Scientist: What is the target, and where does the binder sit?

Colleague: It is a pentapeptide repeat protein from Microseira wollei, possibly just one domain. The binder, a nanobody, sits on loops that mix hydrophobic and charged side chains.

Scientist: The target sequence is: MLNNADLRNAQLDGVKLVIADLSNADLTHASWRKAKLMGAILRDSNLSGADLSYADLSDADLRNAKLVGAKLVGANLSAADLSGADLSGANLEGAELSDAKL

The starting nanobody is: EVQLVESGGGQVETGGSLRLSCQASGSTSTLRLYAWFRQRPGKEREFVATITILRGAITYGSSVKGRFTISRDNAKSTVYLQMNSLKPEDTAVYYCYAQLRDYVSWGQGTQVTVSS

Backbone model:
Amino acid sequence: MLNNADLRNAQLDGVKLVIADLSNADLTHASWRKAKLMGAILRDSNLSGADLSYADLSDADLRNAKLVGAKLVGANLSAADLSGADLSGANLEGAELSDAKL
Amino acid sequence: EVQLVESGGGQVETGGSLRLSCQASGSTSTLRLYAWFRQRPGKEREFVATITILRGAITYGSSVKGRFTISRDNAKSTVYLQMNSLKPEDTAVYYCYAQLRDYVSWGQGTQVTVSS
Repeated sequence: MLNNADLRNAQLDGVKLVIADLSNADLTHASWRKAKLMGAILRDSNLSGADLSYADLSDADLRNAKLVGAKLVGANLSAADLSGADLSGANLEGAELSDAKL
Repeated sequence: EVQLVESGGGQVETGGSLRLSCQASGSTSTLRLYAWFRQRPGKEREFVATITILRGAITYGSSVKGRFTISRDNAKSTVYLQMNSLKPEDTAVYYCYAQLRDYVSWGQGTQVTVSS
């Protein structure tokens, strides 16, 4: 489990962390391009400045996550729970948001 | 809390099939997804398959794709794993997993043994 992990600036492009517990993790400026994060638990995590472009975040729990300035270009956020998330400055161009909770 | 009870494990020869079941009991209204994990001898627990409650979206681990099928019956609060074309390397304890809104729950595991 990766809850409370310090993964700042980590290079995690393409990793498979389907349904992984990343709650409360510090993921600032981490690179997650094309990562497989379907159903991941990202509650209360800090993803500010992270690159999540083209990542699969479908069904992820992102409640209260910080996504300030995050790149989410082309990300799959279908059915993700973003309640309480801070998306200030995030780039959501081309992101899929069907059934997401905001 | 939700409790998970697995069944259907056992011994089978290479090329055989088994079907695992896992029934969730307790308050299931906040279930988000089911999954199966396994722990092979001397290895870390690894992801096998997951299915979401609302959309039925499915993902498989690469070592089982094409051979295993996950399904669920929401009315019975039950998840299944159909395991076909079994190989000795599929020998493991298989764990049911449920993700709920605010916590996760694990079953106690069921042994699957695939003999040569």

Colleague: Numbering runs sequentially along each chain, without an antibody scheme. Every structure and binding effect here is computed, not measured.

Scientist: Does predicted binding get worse or better with R55K, in CDR2?

Colleague: Much worse, most likely. The binder's Arg55 forms a salt bridge with the target's Asp59 and rests against its Ala79. Lysine pairs with the target's Asp99 instead. Charge alone seems insufficient: arginine's broad, flat tip may be what holds the original arrangement.

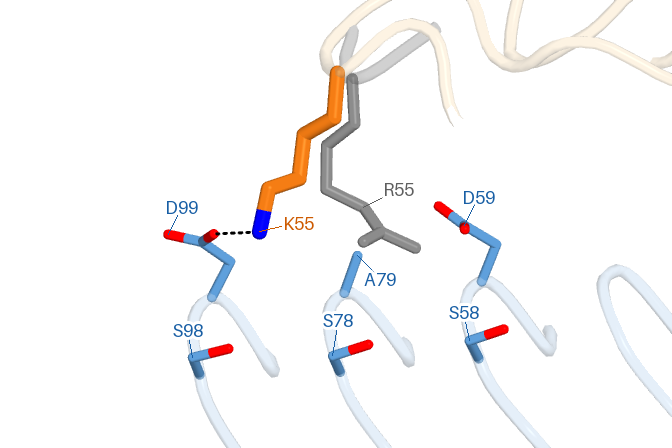
R55K near the target's Asp59, Ala79 and Asp99, with the old side chain gray, the new one orange and target residues blue. Here and below, any dashes link polar atoms that lie close in one sampled model; the discussion ignores those that don't recur across predictions.

Scientist: Would T59Y, also in CDR2, be expected to raise or lower binding?

Colleague: Raise it, most likely. The binder's Thr59 touches the target's Val18, while tyrosine reaches Met38 as well, plausibly covering more hydrophobic surface. The binder's Arg32 also gains contact with the target's Asp61. This mutant becomes the best design so far.

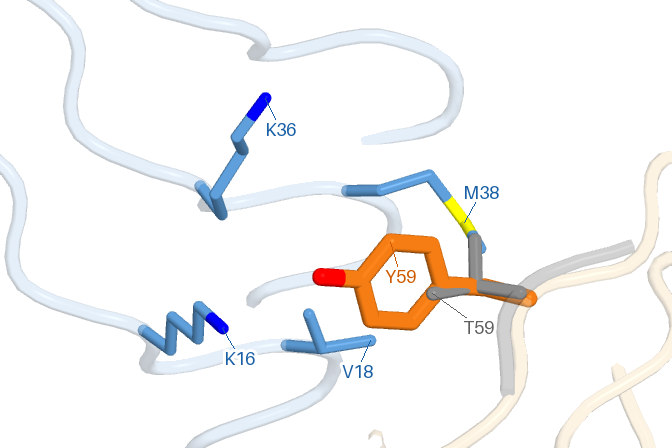
T59Y beside the target's Val18 and Met38.

Scientist: Against that design, is the CDR3 mutant R101Y predicted to be a tighter or a looser binder?

Colleague: Neither; predicted affinity is about the same. The binder's Arg101 lies against the target's Arg63 despite their like charges, and its backbone hydrogen-bonds to Arg43 and Arg63. Tyrosine loses the Arg43 bond, but removes the repulsion and adds a hydrogen bond to Arg63. These effects may cancel. Arg101 stays.

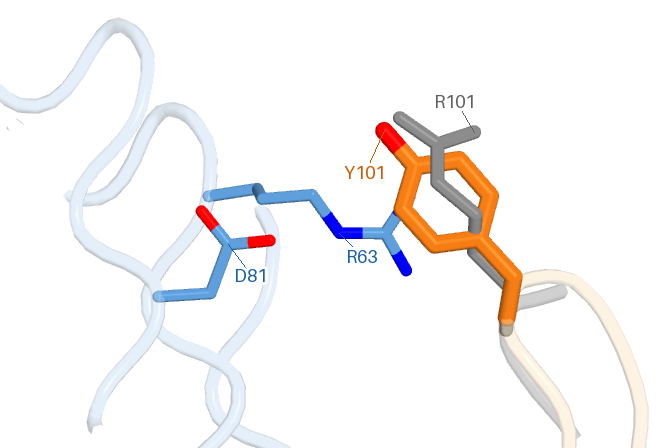
R101Y with the target's Arg63 and Asp81.

Scientist: Is modelled binding worse or better with R32Q, in CDR1?

Colleague: The prediction is far worse. The binder's Arg32 hydrogen-bonds to the backbone of the target's Asp59 and leans on Asp61. Glutamine makes no lasting contact, and the binder's Tyr59 loses the target's Val18. This acidic patch probably suits a long, positive side chain.

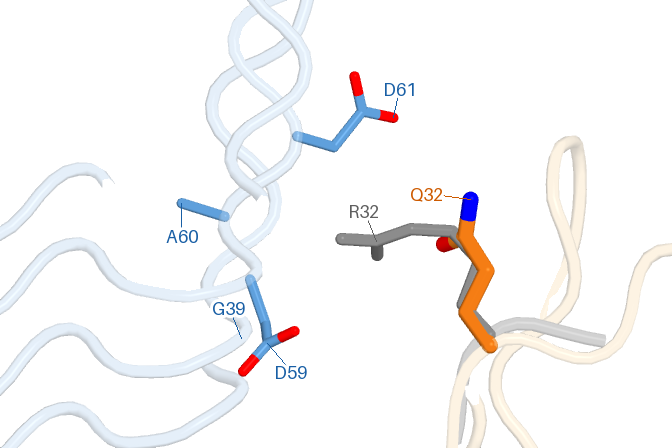
R32Q near the target's Asp59 and Asp61.

Scientist: Would L33F in CDR1, together with Q99R in CDR3, be expected to raise or lower binding?

Colleague: Lower it sharply, by the prediction. Phenylalanine keeps leucine's contact with the target's Ile19 and adds Gly39. The binder's Gln99 hydrogen-bonds to the Gly39 backbone; arginine trades that for a salt bridge with the target's Asp61, close to the positive Arg63. The binder's Arg32 also loses Asp61. Neither change can be blamed alone.

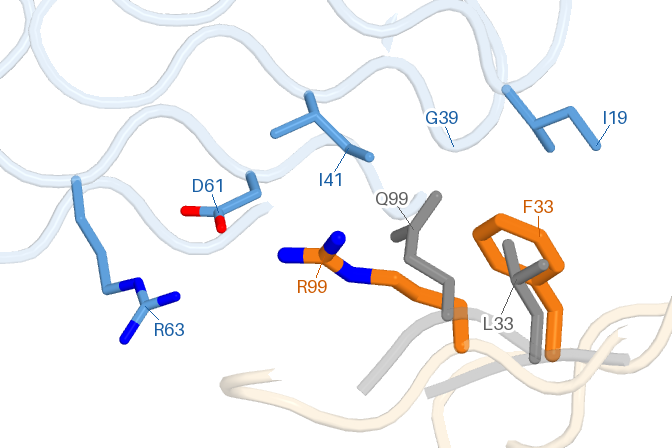
L33F and Q99R among the target's Ile19, Gly39, Asp61 and Arg63.

Scientist: Is the mutant with L33M and R101F predicted to be tighter or looser?

Colleague: Much looser, as modelled. Methionine touches the target's Ile19 and Gly39. Phenylalanine keeps the packing and backbone bond with the target's Arg63, but loses the bond to Arg43. The tolerated tyrosine loses that too, so the contacts don't explain the drop.

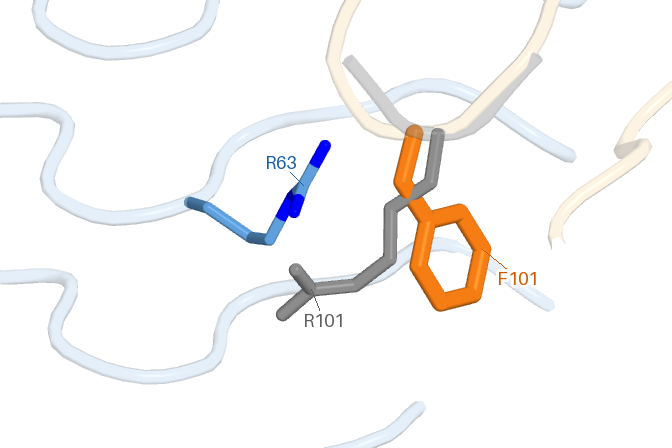
R101F against the target's Arg63.

Scientist: Does L33T alone make predicted binding worse or better?

Colleague: Far worse, most likely. The binder's Leu33 packs against the target's Ile19, which the shorter threonine only grazes. A new hydrogen bond from the binder's Thr52 to the target's Asp59 evidently cannot compensate.

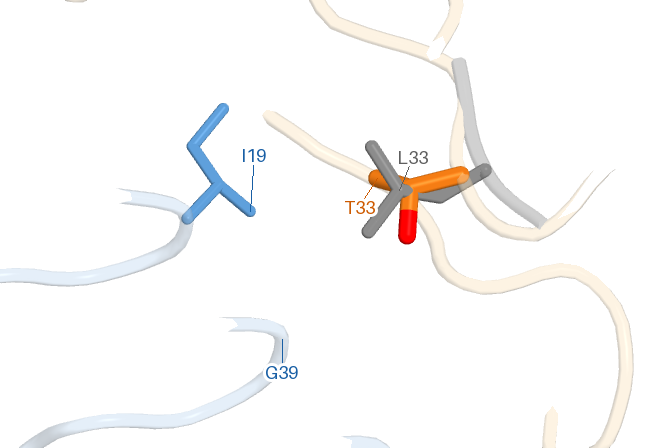
L33T beside the target's Ile19 and Gly39.

Scientist: Would L54F in CDR2, with Q99L, be expected to raise or lower binding?

Colleague: Lower it greatly, most likely, and the predicted placement becomes unreliable. Beforehand, the binder's Leu54 just brushes the target's Ala79, while Gln99 bonds to the target's Gly39 and packs against Ile41. Leucine's side chain cannot make that bond, but the added bulk at 54 could also matter.

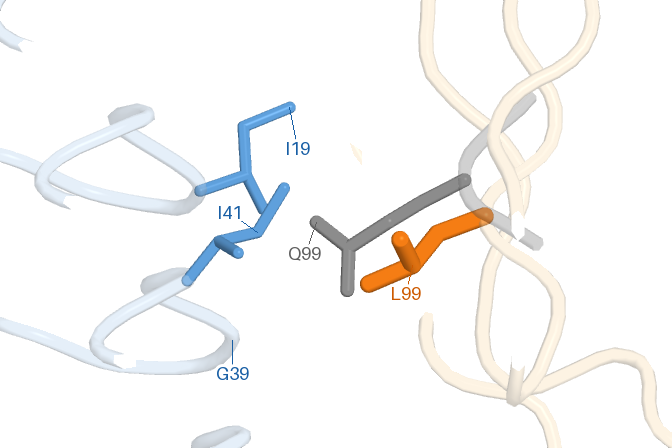
Q99L near the target's Ile19, Gly39 and Ile41.

Scientist: Is the L33N mutant expected to be tighter or looser?

Colleague: It is predicted to be far looser. Asparagine is near leucine in size but polar, and hardly meets the target's Ile19 or Gly39. Losing the hydrophobic fit probably outweighs a new hydrogen bond from the binder's Tyr59 to the target's Ser58.

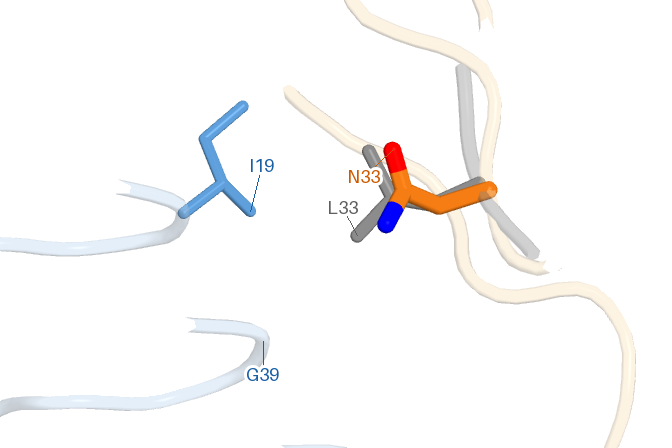
L33N next to the target's Ile19 and Gly39.

Scientist: Does computed binding get worse or better with L33P?

Colleague: Much worse in the prediction, with no trustworthy placement on the target. Proline lacks leucine's reach toward the target's Ile19 and may distort the binder's backbone, though no contacts can confirm that.

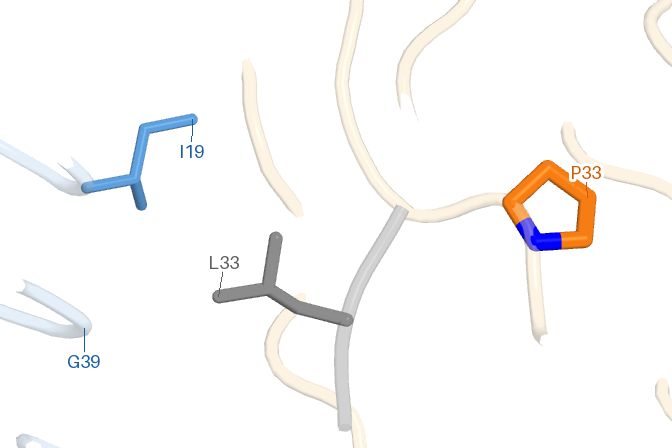
L33P, laid onto the earlier design's pose, with the target's Ile19 and Gly39.

Scientist: Would R101V be predicted to raise or lower binding?

Colleague: Lower it, most likely. Valine keeps the backbone bond to the target's Arg63 but loses the packing there and the bond to Arg43. The binder's Tyr59 also leaves the target's Val18. Since tyrosine is tolerated at 101, reach seems to matter more than charge.

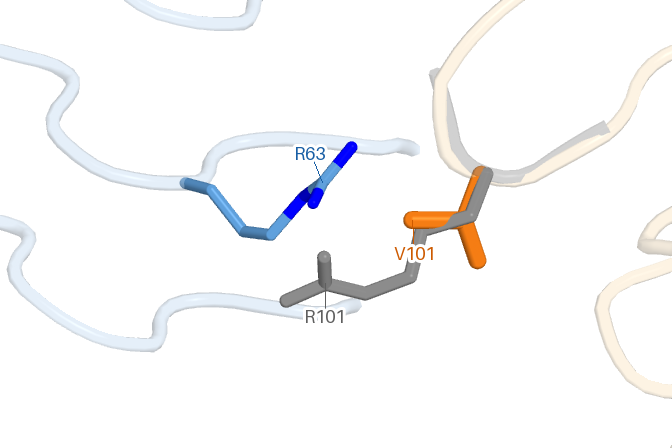
R101V beside the target's Arg63.

Scientist: Is the CDR3 mutant D102G predicted to be tighter or looser?

Colleague: Far looser, as computed. The binder's Asp102 forms a salt bridge with the target's Arg63, whereas glycine scarcely touches Arg43 or Arg63. The binder's Arg101 also ends up near the target's Lys101, a like charge. This positive region appears to need an acidic partner.

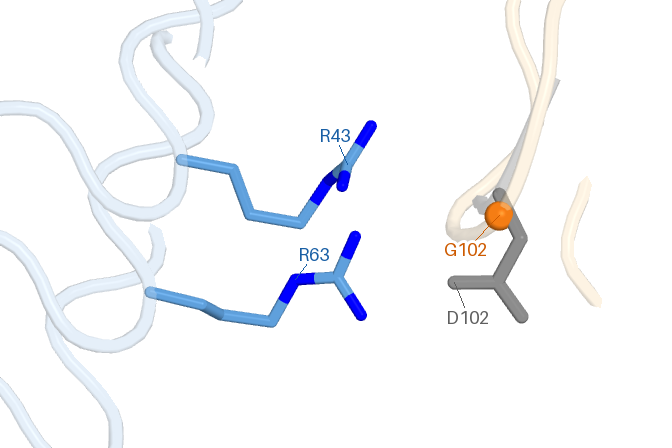
D102G near the target's Arg43 and Arg63.

Scientist: Is predicted binding worse or better with Y59D plus V104I, the latter in CDR3?

Colleague: Better, most likely. Aspartate gives up the target's Met38, keeps Val18 and forms a salt bridge with Lys16. Isoleucine packs against the target's Ile41, which valine barely reaches. In addition, the binder's Tyr60 backbone bonds to Lys16, its Arg55 meets the target's Ser78, and its Arg101 pairs with the target's Asp81. Either change could be responsible, and both carry forward in what is now the best design so far.

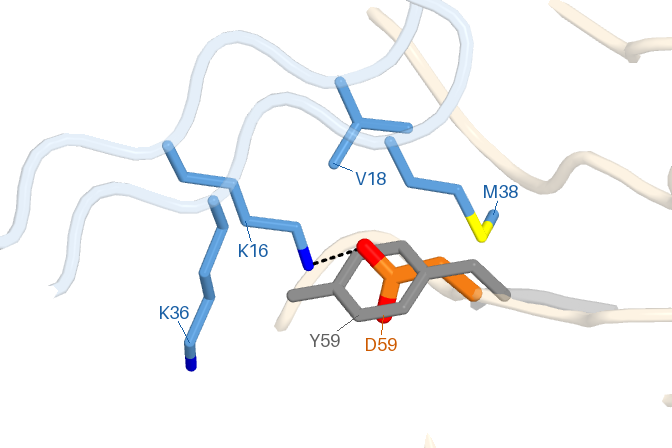
Y59D with the target's Lys16, Val18 and Met38.

Scientist: Relative to that design, would D59E be expected to raise or lower binding?

Colleague: Neither; it would likely leave predicted binding unchanged. Glutamate loses the salt bridge to the target's Lys16 and approaches its negative Asp56, but packs against Met38 as well as Val18. Packing can apparently substitute for the bridge. The binder keeps Asp59.

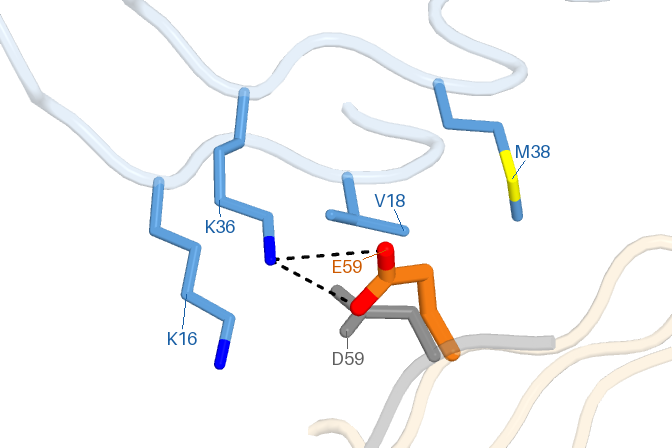
D59E with the target's Lys16, Val18 and Met38.

Scientist: Is the mutant with R32H and Q99F expected to be tighter or looser?

Colleague: Much looser, the prediction says. Histidine keeps the bond to the target's Asp59 backbone but loses Asp61. Phenylalanine touches the target's Ile41 and Asp61 but cannot bond to Gly39. The binder's Arg101 also loses its bond to the target's Arg43 and its packing on Arg63. The two changes' effects cannot be separated.

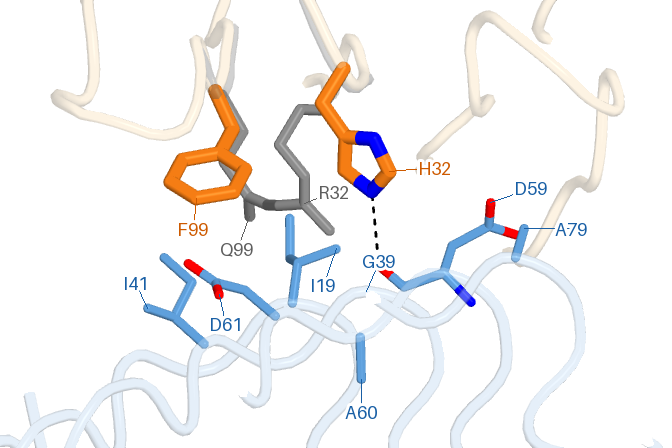
R32H and Q99F among the target's Gly39, Ile41, Asp59 and Asp61.

Scientist: Does D102E make modelled binding worse or better?

Colleague: Most likely neither. Glutamate preserves aspartate's salt bridge to the target's Arg63, suggesting that charge matters more here than exact length. The binder's Asp102 stays.

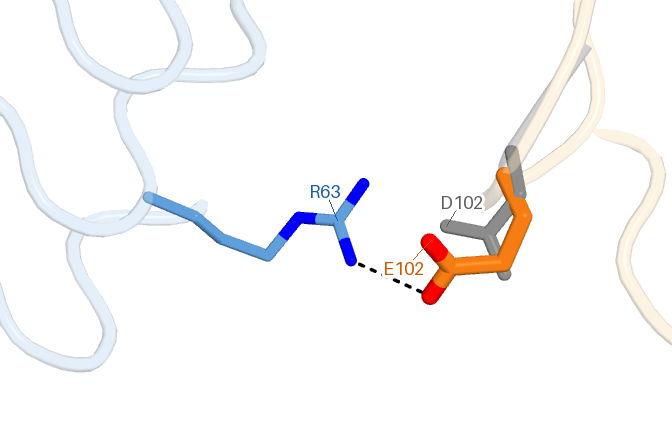
D102E facing the target's Arg63.

Scientist: Would L33R be expected to raise or lower binding?

Colleague: Lower it a great deal, most likely. Leucine in this design touches the target's Ile19 and Gly39; arginine keeps only Ile19. The binder's Arg32 and Arg55 both lose their bonds to the target's Asp59, and Arg55 its bond to Ser58. A long, charged residue at this hydrophobic spot seems to unsettle its neighbors.

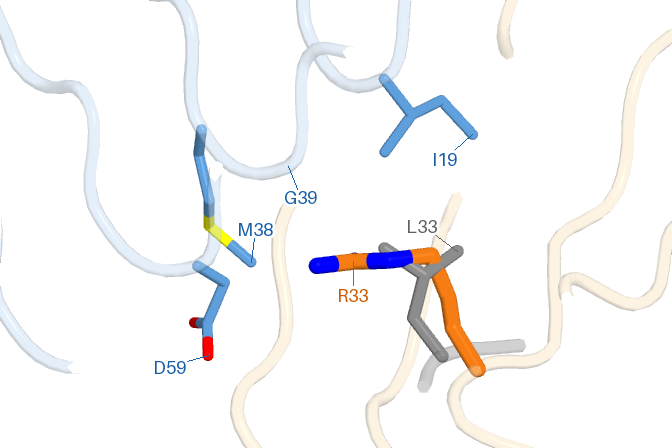
L33R amid the target's Ile19, Gly39 and Asp59.

Scientist: Is the D59T mutant predicted to be tighter or looser?

Colleague: Looser, by the prediction. Threonine loses the target's Lys16 and Val18 and only skims Met38. The binder's Tyr60 loses its bond to Lys16, and its Arg55 leaves the target's Ser78. With Ile104 held constant, aspartate is thus favored over the starting threonine, perhaps because threonine offers neither charge nor much reach.

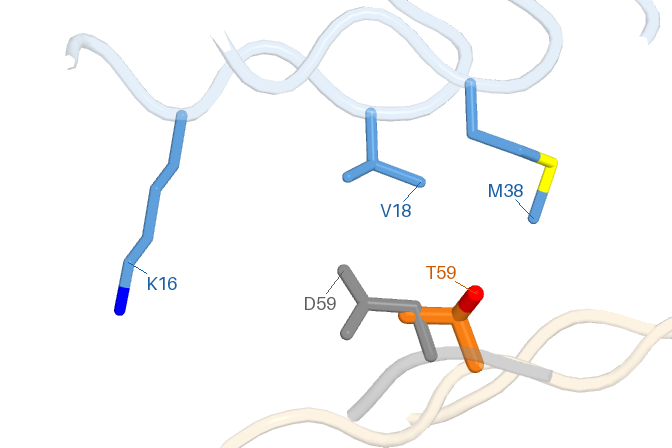
D59T near the target's Lys16, Val18 and Met38.

Scientist: Which design is best overall?

Colleague: The one carrying T59D and V104I relative to the start. Its predicted binding is far better, and its modelled interface is confident. Its sequence is: EVQLVESGGGQVETGGSLRLSCQASGSTSTLRLYAWFRQRPGKEREFVATITILRGAIDYGSSVKGRFTISRDNAKSTVYLQMNSLKPEDTAVYYCYAQLRDYISWGQGTQVTVSS

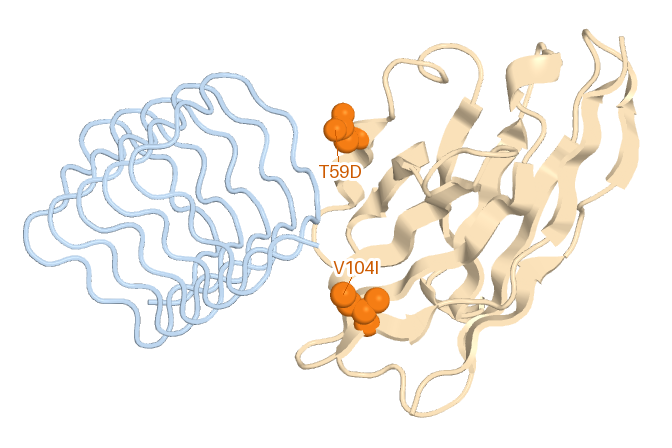
The final complex, with the target pale blue, the binder pale orange and side chains that differ from the start as orange spheres.

Scientist: So what does this target want from a binder?

Colleague: The predictions favor a hydrophobic center flanked by matched charges. The target's Ile19 is covered by the binder's Leu33, Phe37, Phe47, Thr50 and Tyr97. Of these, only Leu33 is varied, and every mutant replacing it fares far worse. The target's acidic patch around Asp59 suits arginines at binder positions 32 and 55, while its Arg63 suits either acid at 102 and a long side chain, arginine or tyrosine, at 101.

At binder position 59, the predictions favor reaching the target's Lys16 with aspartate, or its Val18 and Met38 with tyrosine or glutamate. The binder's Gln99 and Ile104 sit against the target's Ile41, though neither is changed alone.

The predictions argue against polar, charged or proline residues at binder position 33, lysine at 55, glutamine at 32, and small side chains at 101 or 102.